# Designing a minibinder for a folate-pathway pyrophosphokinase

The target is 2-amino-4-hydroxy-6-hydroxymethyldihydropteridine pyrophosphokinase from a Marinimicrobia bacterium.

Target sequence: MTEPIQAFLSLGSNLGDPASQIHSALNKMRNHPLISVERLSALYRTEPVDAPGQSDFINCAVELFTDLNPESLLAVCLEIEEQSGRIRSGKKNAPRTLDIDIIFYGDVQLDTNTLRIPHPRYMNRRFVLEPLAEIAPNFICPDTGFTSAEALNRCGDRSRVELLESEVLA

Starting binder sequence: SLSRKERLRKIEEALEKVLKKVGYPEEKIEKIKELLRKGDAGALKEALEELKEALEKIDELKKKQNVFPAKVRLYRIYKEIENI

The two are predicted to dock like this:
Amino acid sequence: MTEPIQAFLSLGSNLGDPASQIHSALNKMRNHPLISVERLSALYRTEPVDAPGQSDFINCAVELFTDLNPESLLAVCLEIEEQSGRIRSGKKNAPRTLDIDIIFYGDVQLDTNTLRIPHPRYMNRRFVLEPLAEIAPNFICPDTGFTSAEALNRCGDRSRVELLESEVLA
Amino acid sequence: SLSRKERLRKIEEALEKVLKKVGYPEEKIEKIKELLRKGDAGALKEALEELKEALEKIDELKKKQNVFPAKVRLYRIYKEIENI
């Protein structure tokens, strides 16, 4: 028996209709035969700390279960990003239609040329930790032993992260 | 807060829905429901063994791609019983 693995993703968008881009990505994940989307955080408006001059992002966290191994899950995430029309301007730090990051894949710790799990910067990204702690405050981060809530409390990132209501933004 | 007995009753309802959806044998479903209603440690251990068998059969049906959500739901029910 293959046991499905719990994984957490961070989704972000700051172009076009970001909420629509995120919902489209979630629908594609739900249609995948080896992925079950189990929980979604609220949407958050977040400050673009690594990309000065860009508009605010919309971010959320996703809990899913999957029979895909980490590399296959990454491939699905990349395909969904591509289908969302990532702008290919060649400019570094250009605005992105959709970003999907794997934050955790069970208790796996992986560091290859193409994939790092847990995500190497999650501990310092409030826009990752705030939505994650909303849906999984007691999840144990495998690299530190902290719960997601503890990781959020320890996060030194003071960038603006604002909960959006479930209302559709006009 | 929910009593242990009420938590087991909710688990029974969720389990029945999942197993019926995937076409699991009715007599085996009723056996698991009865074990959950008994609720003692021995009955729950036996229920976990029956659920492990059900999870094995769902893996054999994974060629039908629409069963994966049922597998995930059943796996989470298994973990709930294991931790009750």

Every structure and binding effect described here is computed, so however believable it looks, it remains a prediction and has not been measured.

## 1. F68Y and P69R

Mutating the binder with F68Y and P69R is predicted to be damaging. Both sites are on helix 4. In the starting design, F68 lies against a broad target patch made of P33, L34, I35, S36, F65, T66 and D67, while P69 only grazes the target's S36.

Tyrosine adds a hydroxyl to that well-surrounded ring, and arginine replaces a small, rigid residue with a long, charged one. The variant cannot be placed reliably on the target, so neither mutation can be singled out. The starting design stays.

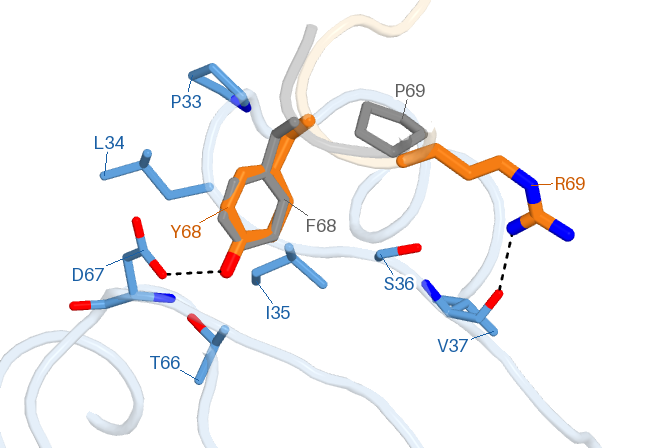
Binder mutations F68Y and P69R near target residues P33 to V37, T66 and D67, with old side chains in gray, new ones in orange and target residues in blue. The close-ups each come from a single predicted structure, whose polar contacts are dashed; the discussion ignores those that don't recur across predictions.

## 2. Q65S and Y75N

The variant carrying Q65S and Y75N is far inferior by the score. The binder's Q65 has no consistent contact in the starting design, but Y75, farther along helix 4, rests against the target's E3 and P4.

Aromatic rings pack well against proline, and asparagine offers much less surface. Losing that packing is the likelier cause, though the variant has no dependable pose in which to check.

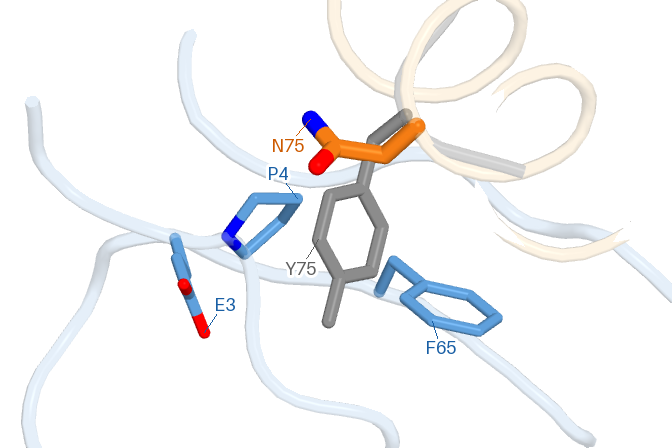
Y75N near the target's E3, P4 and F65, with the variant laid onto the earlier design's pose.

## 3. D59E and N66K

Together, D59E and N66K are predicted to be damaging. D59, in the binder loop before helix 4, touches the target's M1 and hydrogen bonds to the backbone of T2. It also sits near the like charge of the target's D67. The binder's N66 makes no lasting contact.

Glutamate keeps the negative charge and adds reach, which might upset the hydrogen bond without relieving the repulsion. With the variant's placement uncertain, that is only an inference.

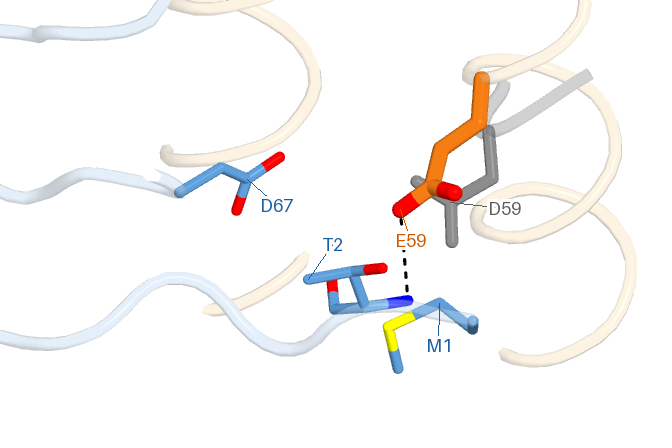
D59E beside the target's M1, T2 and D67.

## 4. F68I and K71F

Next come F68I and K71F, a combination predicted to be severely damaging. The binder's K71 forms a salt bridge with the target's D67 and a hydrogen bond to the backbone of T2. A phenylalanine side chain can do neither.

At binder position 68, isoleucine stays hydrophobic but trades a flat ring for a shorter, branched shape. Two interface positions change at once, and no convincing pose emerges to show which matters more.

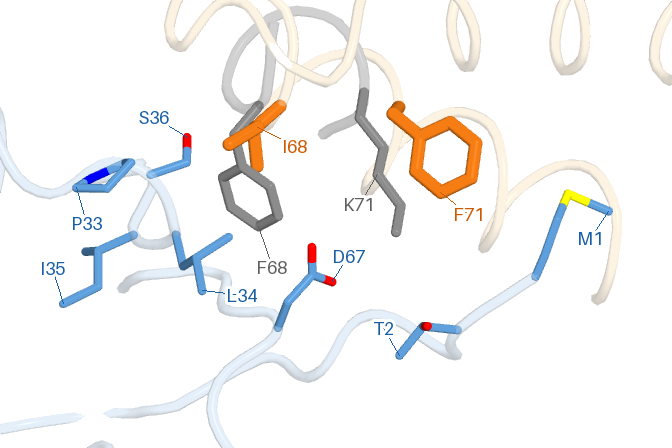
F68I and K71F with the target's M1, T2, P33 to S36 and D67.

## 5. E56K and F68Y

The pair E56K and F68Y is predicted to be tolerated, scoring about level with the starting design. On helix 3, E56 touches the target's M1, a contact that lysine does not keep. Y68 retains most of the phenylalanine's patch, loses the target's F65, and hydrogen bonds to D67, including its backbone. The binder's K71 also picks up the target's P4.

Gains and losses may cancel, and neither mutation is carried forward. Still, tyrosine can evidently fit at position 68, which suggests that the trouble in variant 1 involves P69R or the pairing.

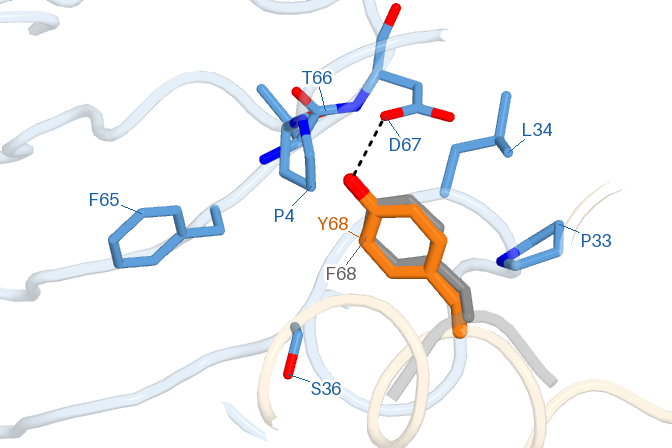
F68Y among the target's P4, P33, L34, S36, F65, T66 and D67.

## 6. D59E and V72S

With D59E and V72S, the design is much inferior by the score. V72, on helix 4, nestles among the target's P4, S36, E38 and F65. Serine is smaller and polar, so it would probably leave the proline and phenylalanine poorly covered.

The drop is larger than when D59E is paired with N66K, which points toward V72S, but the variant gives no trustworthy pose to confirm it.

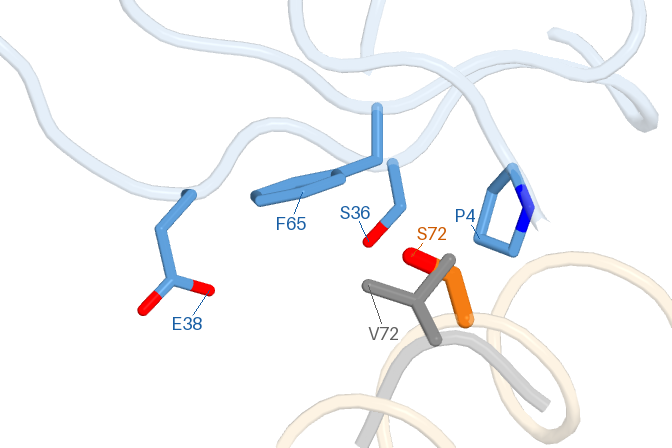
V72S facing the target's P4, S36, E38 and F65.

## 7. F68W and P69E

Introducing F68W and P69E is predicted to be highly damaging. Tryptophan keeps binder position 68 aromatic, but its double ring may be too bulky for the patch between the target's P33 and D67. Glutamate puts a negative charge beside the target's S36, on a surface that already carries E38 and D67.

Either could hurt, and the modelled complex is too uncertain to separate them.

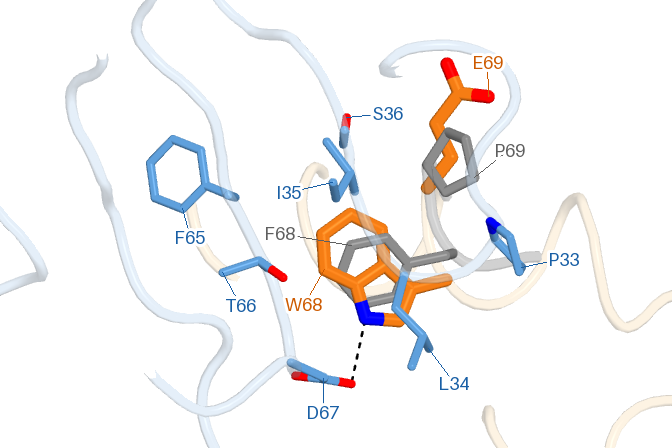
F68W and P69E near the target's P33 to S36 and F65 to D67.

## 8. K62R and F68K

K62R combined with F68K is far inferior by the score. The binder's K62, early in helix 4, forms a salt bridge with the target's D67, which arginine could in principle preserve.

F68K is the more drastic change, putting a flexible, charged chain where a ring covers the target's P33, L34 and F65. That makes it the stronger suspect, although no reliable binding arrangement is found.

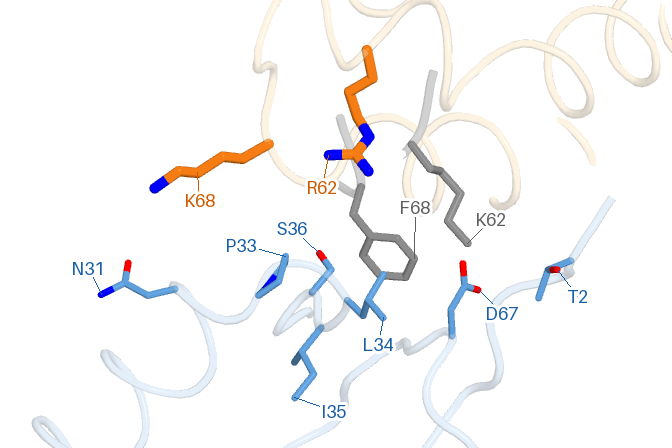
F68K and K62R near the target's T2, N31, P33 to S36 and D67, with the variant laid onto the earlier design's pose.

## 9. E30R and K71Y

The mutations E30R and K71Y are predicted to be advantageous. Binder position 30, on helix 2, has no regular contact with the target before or after. Y71 gives up the lysine's salt bridge with the target's D67, but keeps a hydrogen bond to the backbone of T2 and lays its ring against T2 and P4.

Elsewhere, the binder's P69 settles against the target's S36 and Y78 reaches M1, while V72 loses touch with E38. Better coverage of the target's N-terminus is a plausible explanation, though E30R may contribute through overall charge. Both mutations are kept in the best design so far.

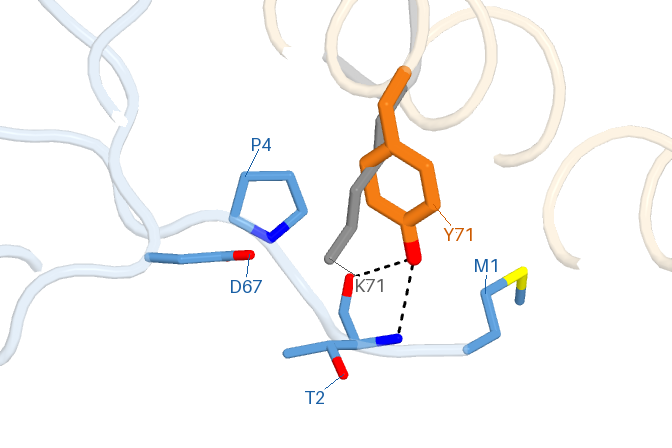
K71Y with the target's M1, T2, P4 and D67.

## 10. Y75N and Y78F

On this new background, Y75N and Y78F are predicted to be very damaging. The binder's Y75 now covers the target's M1, E3 and P4, and Y78 also touches M1.

Y78F removes only a hydroxyl, whereas Y75N removes a whole ring. As in variant 2, no credible pose remains. Two large drops sharing Y75N suggest that this ring matters, even though the mutation is never tested alone.

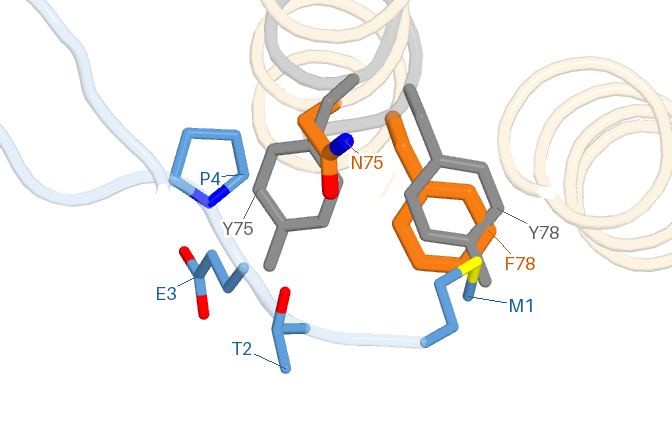
Y75N and Y78F beside target residues M1 to P4.

## 11. F68L and Y71W

A variant with F68L and Y71W is inferior by the score, and by a wide margin. Leucine offers less flat surface than the binder's F68 to the target's L34 to S36 and F65 to D67. Tryptophan is bulkier than Y71 and lacks its hydroxyl, so it may fit poorly against the target's T2 and P4.

The pose is unresolved, but staying hydrophobic at one site and aromatic at the other does not seem to be enough.

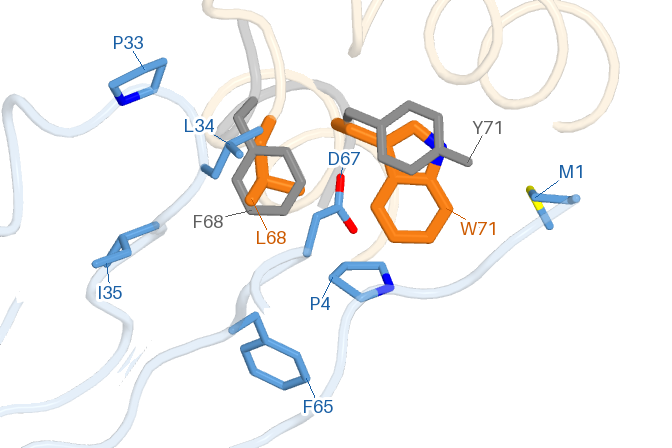
F68L and Y71W with the target's M1, P4, P33 to I35, F65 and D67.

## 12. F68Q and Y71L

Changing the same binder sites with F68Q and Y71L is predicted to be strongly damaging. Glutamine brings a polar, flexible chain to the patch around the target's L34, and leucine cannot make the side-chain hydrogen bond that Y71 offers the target's T2.

Both rings disappear together, which probably costs considerable packing, and the binder has no well-defined position on the target.

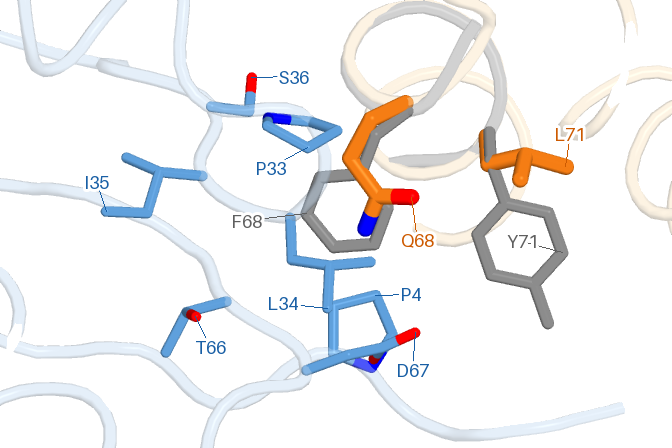
F68Q and Y71L near the target's P4, P33 to S36, T66 and D67, with the variant laid onto the earlier design's pose.

## 13. F68Y and P69R

F68Y and P69R return, now alongside the binder's R30 and Y71, and this variant is superior by the score. Y68 lies against the target's L34, I35, S36, T66 and D67, losing F65 but hydrogen bonding to D67, backbone included. R69 only brushes S36.

The whole pose shifts. The binder's L61 and K64 reach the target's P33, and its Q65 meets N31. In exchange, Y71 loses its hydrogen bond to the target's T2, and Y75 and Y78 leave M1.

The same pair is damaging in variant 1, so its effect depends on the background. Perhaps Y68 has better access to the target's D67 once the binder's K71 is gone, although variant 5 shows that the hydrogen bonds can form with the lysine present. Both mutations carry forward.

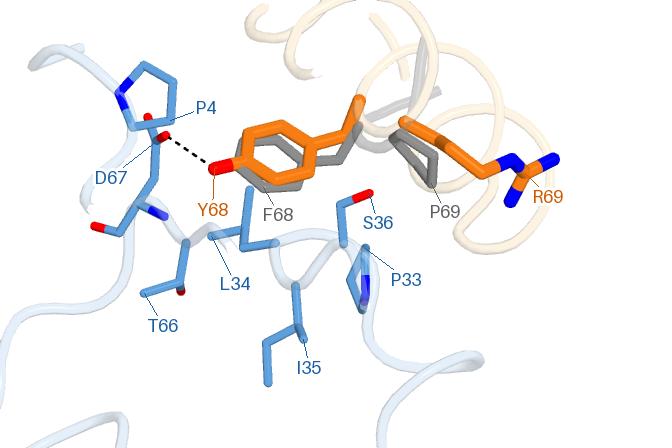
F68Y and P69R with the target's P4, P33 to S36, T66 and D67.

## 14. L61P and N66Q

Adding L61P and N66Q is predicted to be advantageous. The binder's L61 leans on the target's P33, which the new proline only skims. Binder position 66 has no persistent contact as either asparagine or glutamine.

The contacts do not explain the gain. Proline often suits the start of a helix and glutamine favors helices more than asparagine does, so helix 4 may simply be better formed. This becomes the best design so far.

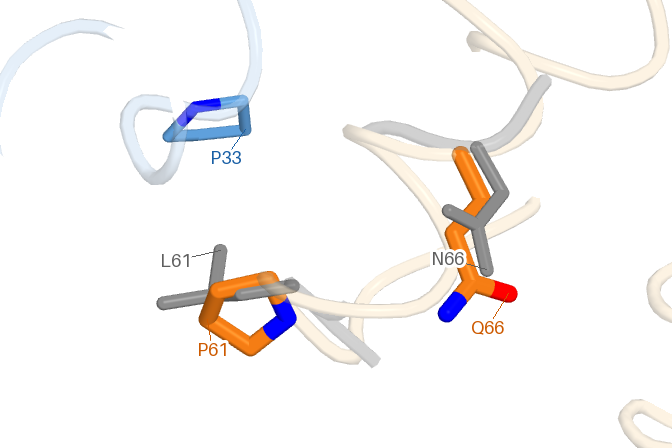
L61P and N66Q, shown with the target's P33.

## 15. Q65N and R69K

The conservative pair Q65N and R69K is inferior by the score. By now the binder's Q65 hydrogen bonds to the backbone of the target's R30 and I35 and lies along R30, N31, H32 and P33.

N65 keeps both hydrogen bonds and adds one to the backbone of H32, but packs against H32 alone. K69 makes firmer contact with the target's S36 than arginine does. The likely lesson is that an extra hydrogen bond need not repay the packing lost with a shorter side chain, though R69K could share the blame. Neither mutation is kept.

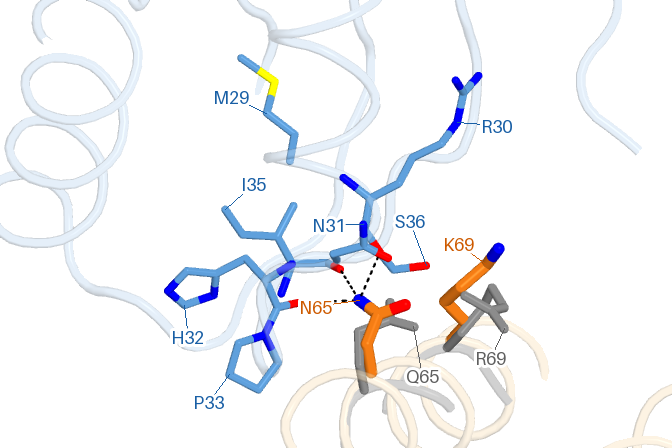
Q65N and R69K beside the target's M29 to P33, I35 and S36.

## 16. R9E and A70R

R9E together with A70R is predicted to be damaging. Neither binder position, on helices 1 and 4 respectively, engages the target consistently before or after.

The changes appear elsewhere. The binder's K52 gains a salt bridge with the target's D67, while V72 loses contact with the target's E38 and R73 loses its salt bridge to that residue. A weaker hold on E38 may account for the drop, but how these mutations cause it is unclear.

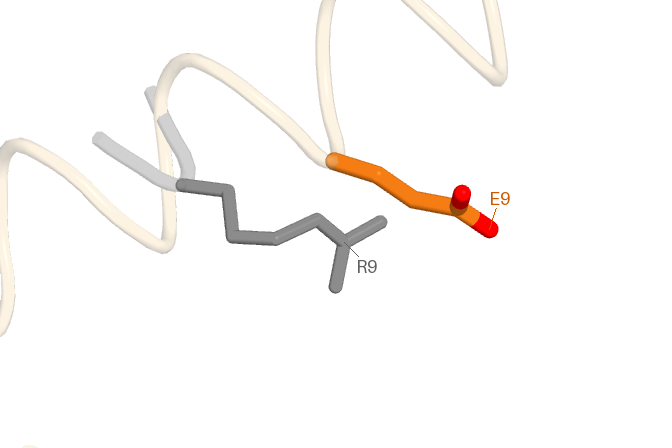
R9E with the old binder laid onto the new pose, and no target residue close enough to be drawn.

## 17. K62E and I81T

K62E and I81T are predicted to be tolerated, with essentially no change. The binder's K62 no longer has its original salt bridge to the target's D67, which may be why a charge reversal passes unnoticed. Neither helix 4 position holds a contact with the old or new side chain. The best design so far stands.

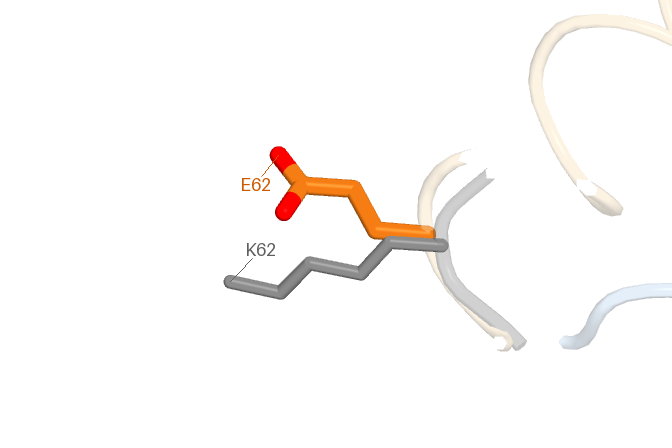
K62E, with no target residue near enough to be drawn.

## 18. E60N and I84Q

The variant with E60N and I84Q is neither superior nor inferior by the score. Binder position 60 is in the loop before helix 4, and position 84 is the C-terminus. Neither makes lasting contact with the target in either form, consistent with a tolerated change. The mutations are not retained.

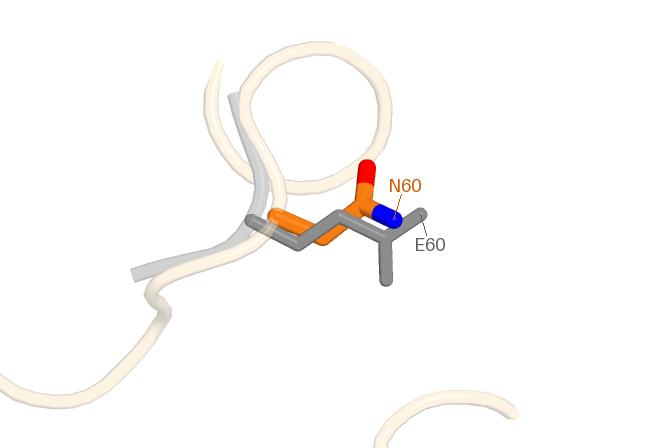
E60N, with no target residue within drawing distance.

## What this target wants from a binder

The best design overall is variant 14, carrying E30R, L61P, N66Q, F68Y, P69R and K71Y. It is far superior to the start by the score, and its interface is predicted with confidence.

Final binder sequence: SLSRKERLRKIEEALEKVLKKVGYPEEKIRKIKELLRKGDAGALKEALEELKEALEKIDEPKKKQQVYRAYVRLYRIYKEIENI

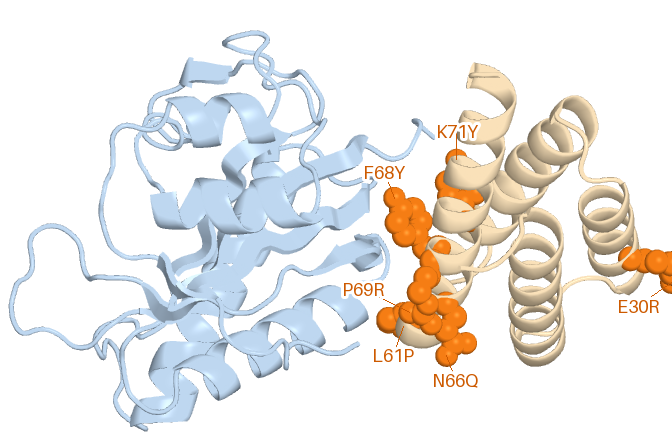
The final complex, with the target in pale blue, the binder in pale orange and side chains that differ from the start as orange spheres.

The predictions favor an interface carried by one face of helix 4. At binder position 68, they favor a single aromatic ring over the target's L34 to S36, T66 and D67, with tyrosine adding hydrogen bonds to D67. Tyrosines at 71 and 75 flank a compact, hydrophobic V72, and all three cover the target's P4. Y75 also hydrogen bonds to the target's E3, while V72 reaches S36, E38 and F65.

Around this core, the favored design uses glutamine at 65, long enough to lie along the target's R30 to P33 while bonding to the backbone of R30 and I35. The binder's R73 and R76 supply positive charge for the target's E38, and R76 also pairs with E63. At the edges, the binder's K64 touches the target's P33, and K52 and L55 touch M1.

The predictions argue against anything other than phenylalanine or tyrosine among the residues tried at 68, against small polar residues at 72 or 75, and against shortening Q65 or loosening the hold on the target's E38. Binder positions 60, 62, 81 and 84 appear forgiving in the final pose. Because every variant changes two residues, these preferences are inferred from pairs, and a pair that is damaging on one background can be advantageous on another.